# A helical minibinder against a Bacteroides DUF4738 protein

The starting design is a 64-residue minibinder that lays its first helix across strands and loops of a DUF4738 domain-containing protein from Bacteroides sp. All structures and binding effects here are computed, not measured.

Target: MRKISVVLVGLVLLSSSCKKKEEAPQYSGEIQLSSEILQSDEPHFYGFSFETGKISLYTLSDALADLTAIHLIFGENFSVDLYGSDEMEAFHKNGLFSTAAEAETFFTNYKEVLAQEFIFSATDIKENEIWTVQTGKKHFAKIWIKKITWQTASHSDFAIISIQYEYQPDGSRNFD

Starting binder: MISKDNLAAILIILKRRARKLEKKYDEATKSGDGSSFESEIIAIVIEILEYLIEILEEILKESQ

Backbone model:
Amino acid sequence: MRKISVVLVGLVLLSSSCKKKEEAPQYSGEIQLSSEILQSDEPHFYGFSFETGKISLYTLSDALADLTAIHLIFGENFSVDLYGSDEMEAFHKNGLFSTAAEAETFFTNYKEVLAQEFIFSATDIKENEIWTVQTGKKHFAKIWIKKITWQTASHSDFAIISIQYEYQPDGSRNFD
Amino acid sequence: MISKDNLAAILIILKRRARKLEKKYDEATKSGDGSSFESEIIAIVIEILEYLIEILEEILKESQ
């Protein structure tokens, strides 16, 4: 092996492993997404971005989040829907599991997006549902609805949804 | 109030639906399908949604 070739490969590897602080967003984790609507001159609502791993406040003038939770309450009927980017049929239901352990096992073992049909919203979500989500960039995430906690406040009723997720920022249909 | 929350939630949902239909309409008319029956139905639904949104915004404004 020529010494020049070994040195060039070594320099390239060292340059590639250079300790740049890559402030990559967290692409997996657990979030608590609120359906609370904050009223001022216009409605404000919470949304989650898979690209940033952050929850932020949105208005309808803003670019839409990858996940938004919207509640509807009619009498004794309490429901929460999830909405995605308005450019996408964003949701595919993978299943509803009887226990958190079964949901966790499925979520962990779910490695490849095979779904071809997606719908506009995840309507009336339940604990231990697993969904595949498609973003406005046509990238994929998997989510597990771990818990839905209803808040009964003096000024509003809303839900807090605990969601476990894993996102593929490169557009792959494969999770790891 | 619960009805005020529902009104705001419905308004958010309707505005998202309207935006999506507007994009679907734009794609359909740009692809050369022009005055297809489907695109005409989409346009009518958009007009209905915009009218409902206007009404609900007025009601929400008055409930404040």

Early in that helix, Asn6 hydrogen-bonds to the backbone of target Ile73. Ala8, Ile12 and Ile13 cover a hydrophobic patch that includes target Ile37, Phe45, Ile70 and Tyr83. Farther along, Lys20 and Lys23 meet an acidic target loop carrying Asp86, Glu87 and Glu89. The second helix rests its own Leu60 against target Pro43.

## Gln64Leu

Swapping the binder's last residue, Gln64Leu, is expected to make little difference. Glutamine only grazes target Gln39 and Ser40, and leucine is just as loosely placed beside Ser40 and Asp41. The starting design remains the current lead.

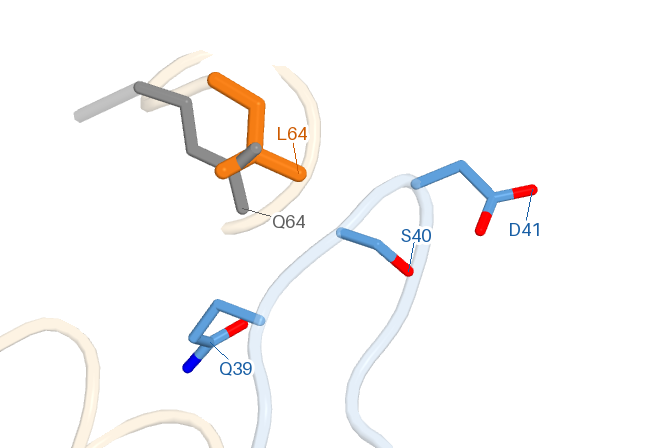
Gln64Leu near target Gln39, Ser40 and Asp41, with the old side chain gray, the new one orange and target residues blue. The close-ups each come from a single predicted structure, whose polar contacts are dashed; the text counts only contacts that most of the models share.

## Lys23His

With Lys23His, the design is about as likely to bind, by the model. Histidine still leans on target Glu87 but gives up lysine's salt bridges to Asp86 and Glu87, which suggests they contribute little. The swap is not kept.

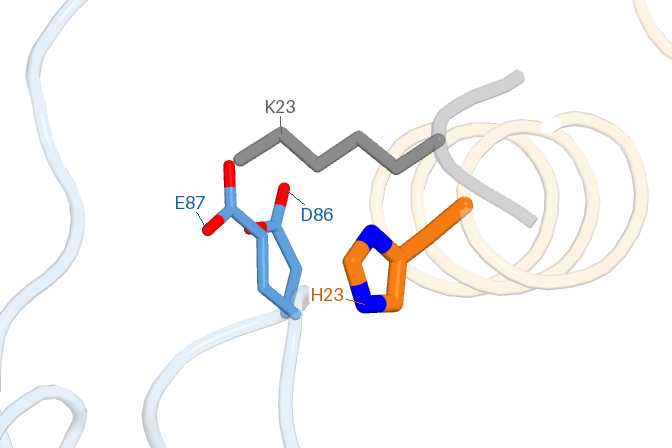
Lys23His beside target Asp86 and Glu87.

## Arg16Lys

Arg16Lys is expected to help, and this design becomes the current lead. Arginine hydrogen-bonds to target Thr68 and the Gly84 backbone. Lysine trades those bonds for a salt bridge with Asp86, staying against Thr68 and Tyr83 and adding Phe120. The shorter side chain may place its charge better for the acidic loop.

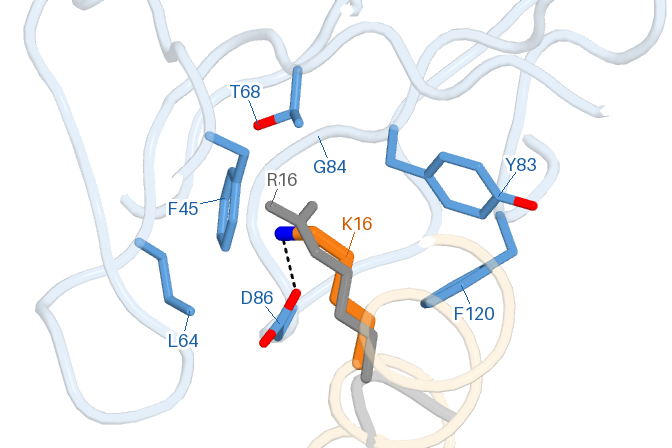
Arg16Lys among target Thr68, Tyr83, Gly84, Asp86 and Phe120.

## Asn6Asp

By the model, Asn6Asp makes binding less likely, so asparagine stays. It lies against target Leu72 and bonds to the Ile73 backbone, whereas aspartate only brushes Ile73. Binder Asp5 also loses its hydrogen bond to target His71. The site probably needs the amide's donor, which a carboxylate lacks.

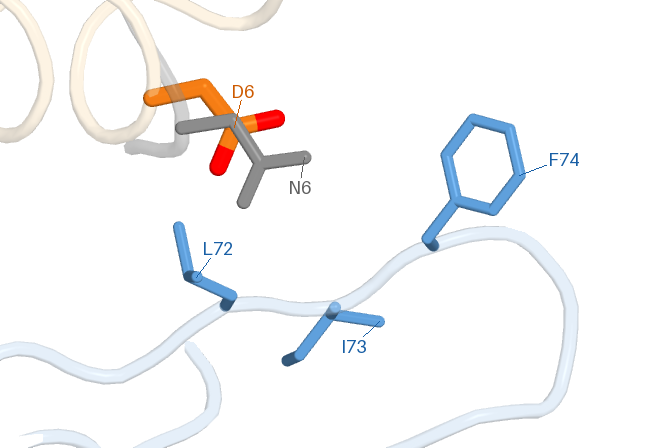
Asn6Asp beside target Leu72, Ile73 and Phe74.

## Ala9Ser

Ala9Ser gives a design more likely to bind, by the model, and is carried forward. Alanine scarcely reaches the target, while serine hydrogen-bonds to the His71 backbone and sits against Leu72. A small hydroxyl seems well suited to satisfying this strand's backbone. Binder Lys20 also gains a bond to the backbone of target Glu87.

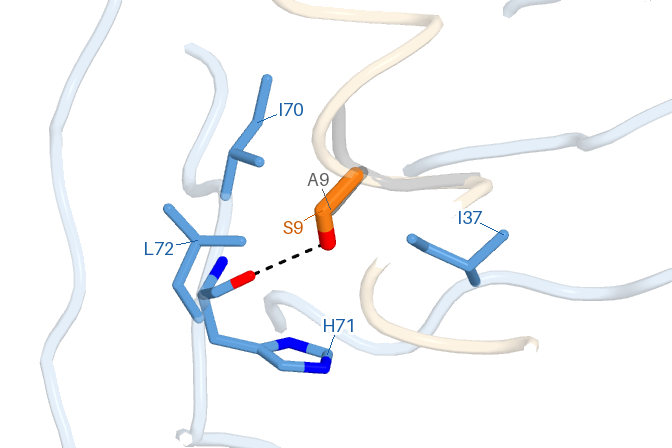
Ala9Ser near target Ile70, His71 and Leu72.

## Ala8Ile

Ala8Ile is predicted to be neutral and is set aside. Both side chains contact target Ile37 and Pro43, but binder Ile12 now loses Ile37. The added bulk may simply redistribute the packing.

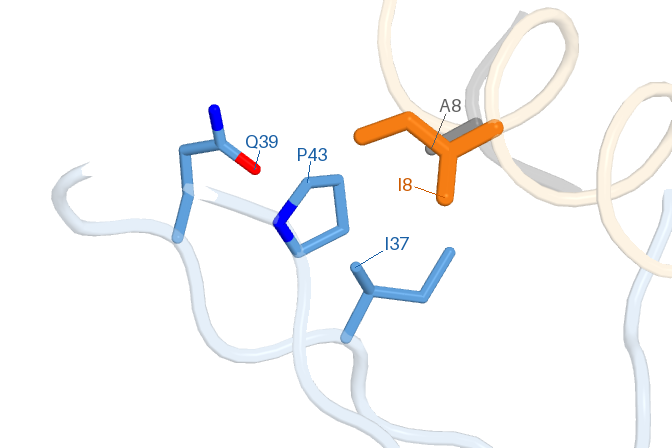
Ala8Ile beside target Ile37 and Pro43.

## Leu11Asn, Lys16Arg and Arg19Leu

Together, Leu11Asn, Lys16Arg and Arg19Leu are expected to hurt badly, and none is kept. In the current lead, Leu11 touches target Leu60, while Lys16 and Arg19 both form salt bridges with target Asp86. The new design cannot be placed reliably, so its contacts are unknown. Disturbing both the hydrophobic contact and the charge pairing is a plausible cause, but no single swap can be blamed.

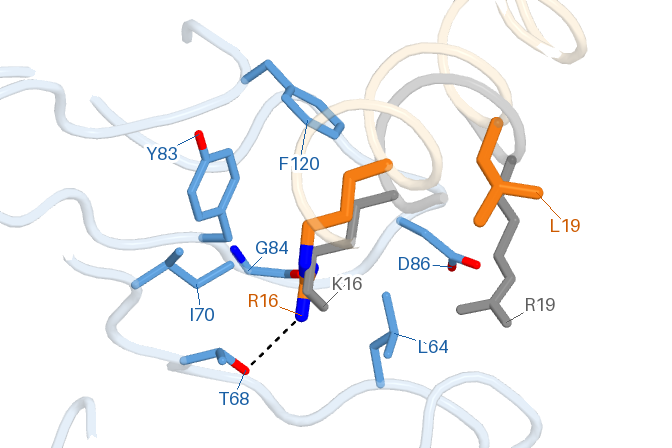
Lys16Arg and Arg19Leu with target Thr68, Tyr83 and Asp86.

## Arg19Asn

Arg19Asn leaves predicted binding about the same. Arginine's backbone bonds to target Leu60 and Asp62 disappear, and its salt bridge with Asp86 becomes a hydrogen bond. A neutral polar contact apparently suffices here. The current lead is unchanged.

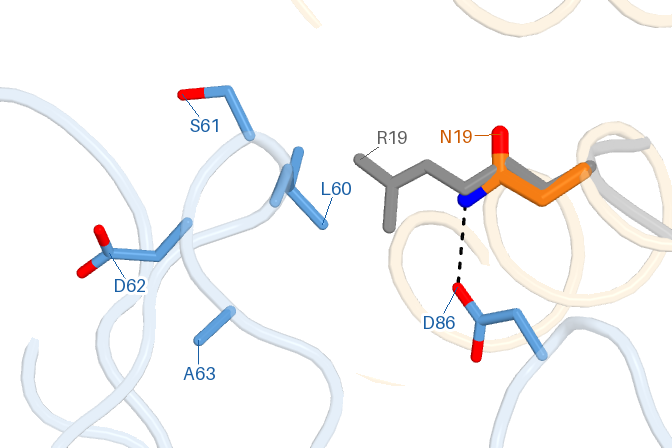
Arg19Asn near target Leu60, Asp62 and Asp86.

## Asp5Ala, Lys23Tyr and Glu57Ile

No real change is expected from combining Asp5Ala, Lys23Tyr and Glu57Ile, and they are dropped. Ala5 forfeits the hydrogen bond to target His71, Tyr23 rests on Glu87 as lysine does, and position 57 still only skims target Leu60. A salt bridge gained between binder Lys20 and target Glu89 may offset the loss.

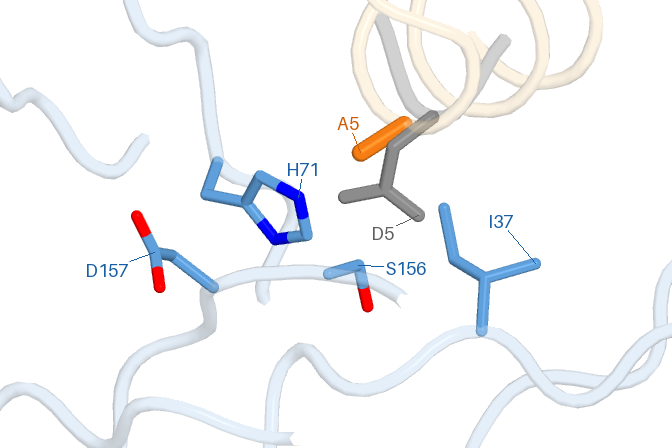
Asp5Ala near target Ile37, His71 and Ser156.

## Ser9Glu, Ile12Met and Lys16Trp

The design with Ser9Glu, Ile12Met and Lys16Trp is far less likely to bind, by the model, and is discarded. These swaps replace the serine bonded to target His71, the isoleucine in the hydrophobic patch and the lysine paired with Asp86. No dependable binding arrangement emerges. Glutamate and tryptophan may crowd the middle of the interface, though the effects cannot be separated.

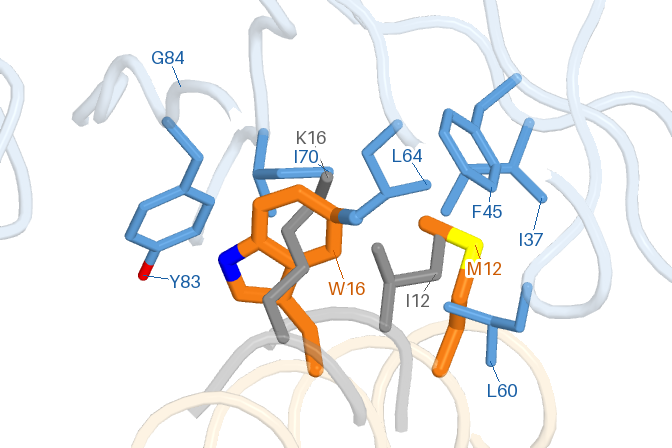
Lys16Trp and Ile12Met with target Phe45, Ile70 and Tyr83.

## Lys15Val

Lys15Val is expected neither to help nor to hurt, so lysine stays. Either residue lies against target Leu60, suggesting that lysine contributes through its carbon chain more than its charge.

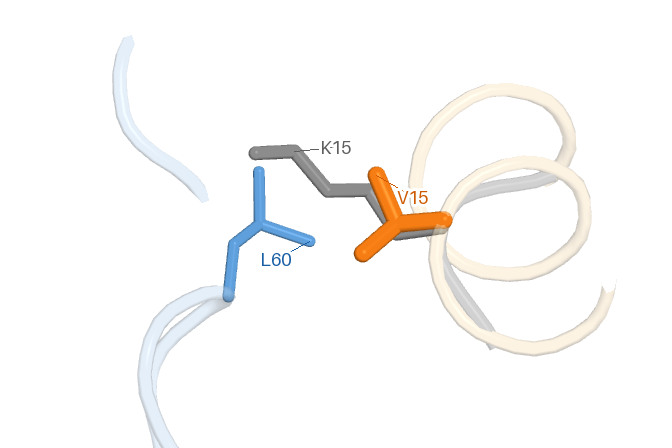
Lys15Val beside target Leu60.

## Asp5Ser, Ser9Ala and Lys15Met

Asp5Ser, Ser9Ala and Lys15Met are expected to hurt as a group and are not adopted. Ser5 keeps a hydrogen bond to target His71 and Met15 still meets target Leu60, but Ala9 loses the bond to the His71 backbone. That reversal is the likeliest cause, given serine's predicted benefit on its own.

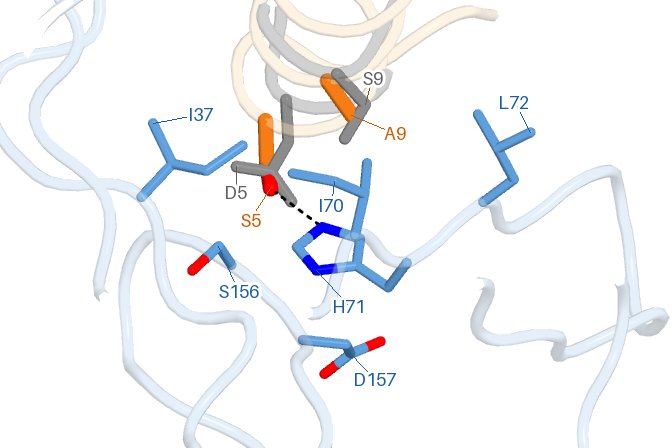
Asp5Ser and Ser9Ala near target Ile37, His71 and Leu72.

## Asp5Tyr, Arg19Tyr and Gln64Ser

Binding becomes less likely, by the model, with Asp5Tyr, Arg19Tyr and Gln64Ser, so the current lead stands. Tyr5 exchanges the bond to target His71 for packing against Ile37, Ser40, His155 and Ser156. Tyr19 loses the salt bridge to target Asp86, and Ser64 the hydrogen bond to Gln39. The binder shifts, and its Asn6 lets go of target Leu72 and Ile73, which may explain the cost.

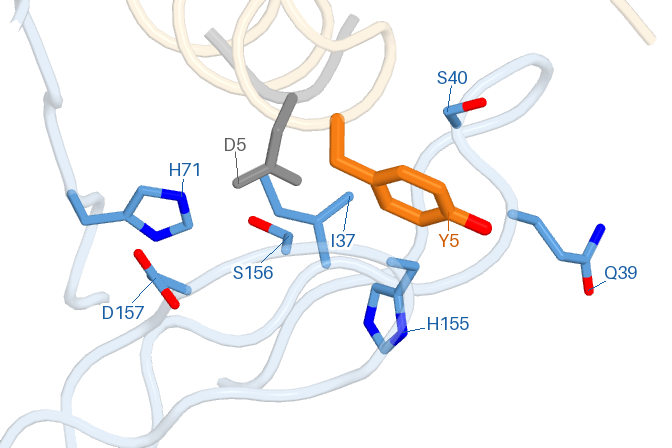
Asp5Tyr among target Ile37, Ser40, His71, His155 and Ser156.

## Ile12Phe and Lys20Leu

Pairing Ile12Phe with Lys20Leu is expected to help, and both enter the current lead. Phe12 leaves target Ile37 but keeps Phe45, Leu60 and Ile70 and reaches Thr68 and Tyr83. Leu20 gives up the backbone bond to target Glu87 and lies against Met88, Glu89 and Phe120. The ring plausibly fills the hydrophobic patch better, although either swap could supply the gain.

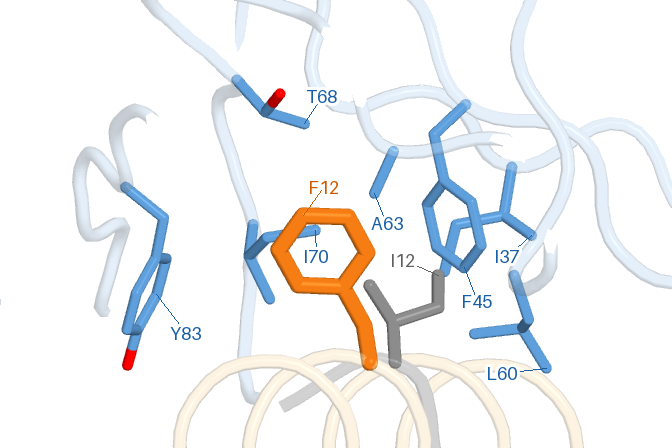
Ile12Phe among target Phe45, Leu60, Thr68, Ile70 and Tyr83.

## Lys23Leu and Leu60Met

The prediction hardly moves with Lys23Leu and Leu60Met, and neither is retained. Leu23 touches target Glu87 without lysine's salt bridge, and Met60 takes over leucine's contact with target Pro43. Again, charge at binder position 23 looks dispensable.

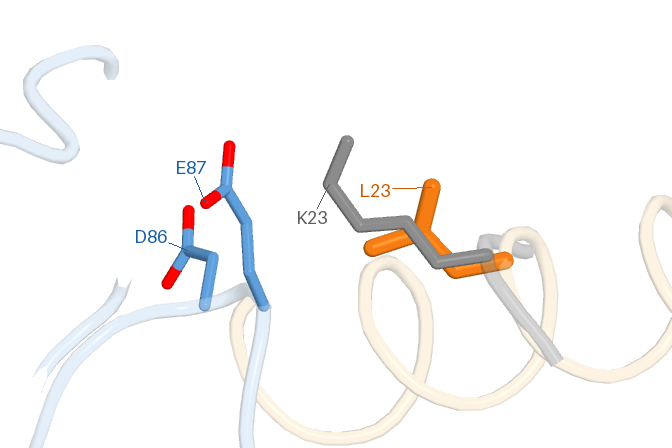
Lys23Leu beside target Asp86 and Glu87.

## Arg17Met, Arg19Lys and Asp26Arg

With Arg17Met, Arg19Lys and Asp26Arg, the design is more likely to bind, by the model, and becomes the current lead. Met17 maintains contact with target Phe120. Lys19 keeps the Asp86 salt bridge but loses the backbone bond to target Leu60. Where Asp26 has no lasting partner, Arg26 pairs with target Glu87, while binder Lys23 switches to that residue's backbone. Reversing a negative charge beside the acidic loop is an attractive explanation, but it is not tested alone.

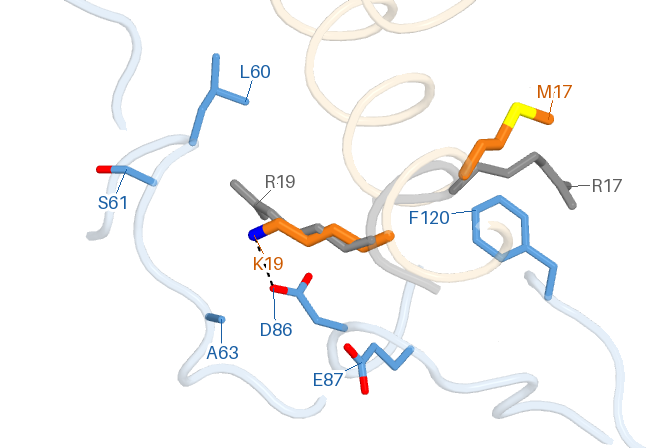
Arg19Lys and Arg17Met near target Leu60, Asp86 and Phe120.

## What the target wants

This last design is the best overall and, by the model, far more likely to bind than the start. It carries Ala9Ser, Ile12Phe, Arg16Lys, Arg17Met, Arg19Lys, Lys20Leu and Asp26Arg.

Final binder: MISKDNLASILFILKKMAKLLEKKYREATKSGDGSSFESEIIAIVIEILEYLIEILEEILKESQ

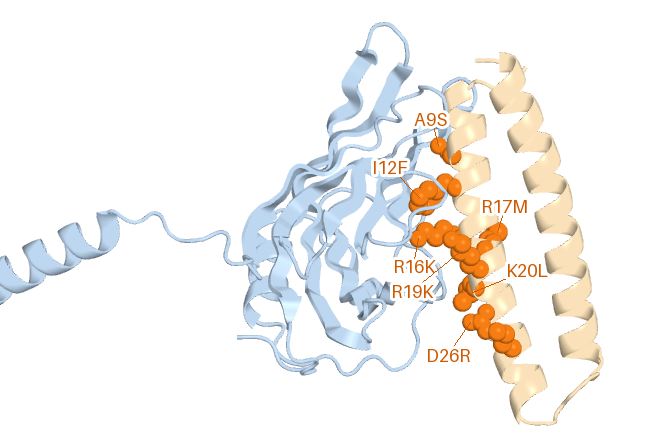
The final complex, with the target pale blue, the binder pale orange and side chains that differ from the start as orange spheres.

The predictions favor a helix whose chemistry changes along its length. First come small polar side chains, Asn6 and Ser9, bonded to the target backbone at Ile73 and His71. Next, Phe12 and Ile13 cover the hydrophobic patch, with Met17 and Leu20 against target Phe120. Positive charges face the acidic loop: Lys16 and Lys19 at target Asp86, and Arg26 at Glu87. Support is clearest for Asn6, Ser9 and Lys16, each compared through a single swap; the other gains come in groups.

Binder positions 8, 15, 19, 23 and 64 each tolerate a single swap without predicted gain. The predictions argue against aspartate at 6, removing the hydroxyl at 9, and combinations that put bulky residues at 5, 9 or 16 or disturb both partners of target Asp86 at once.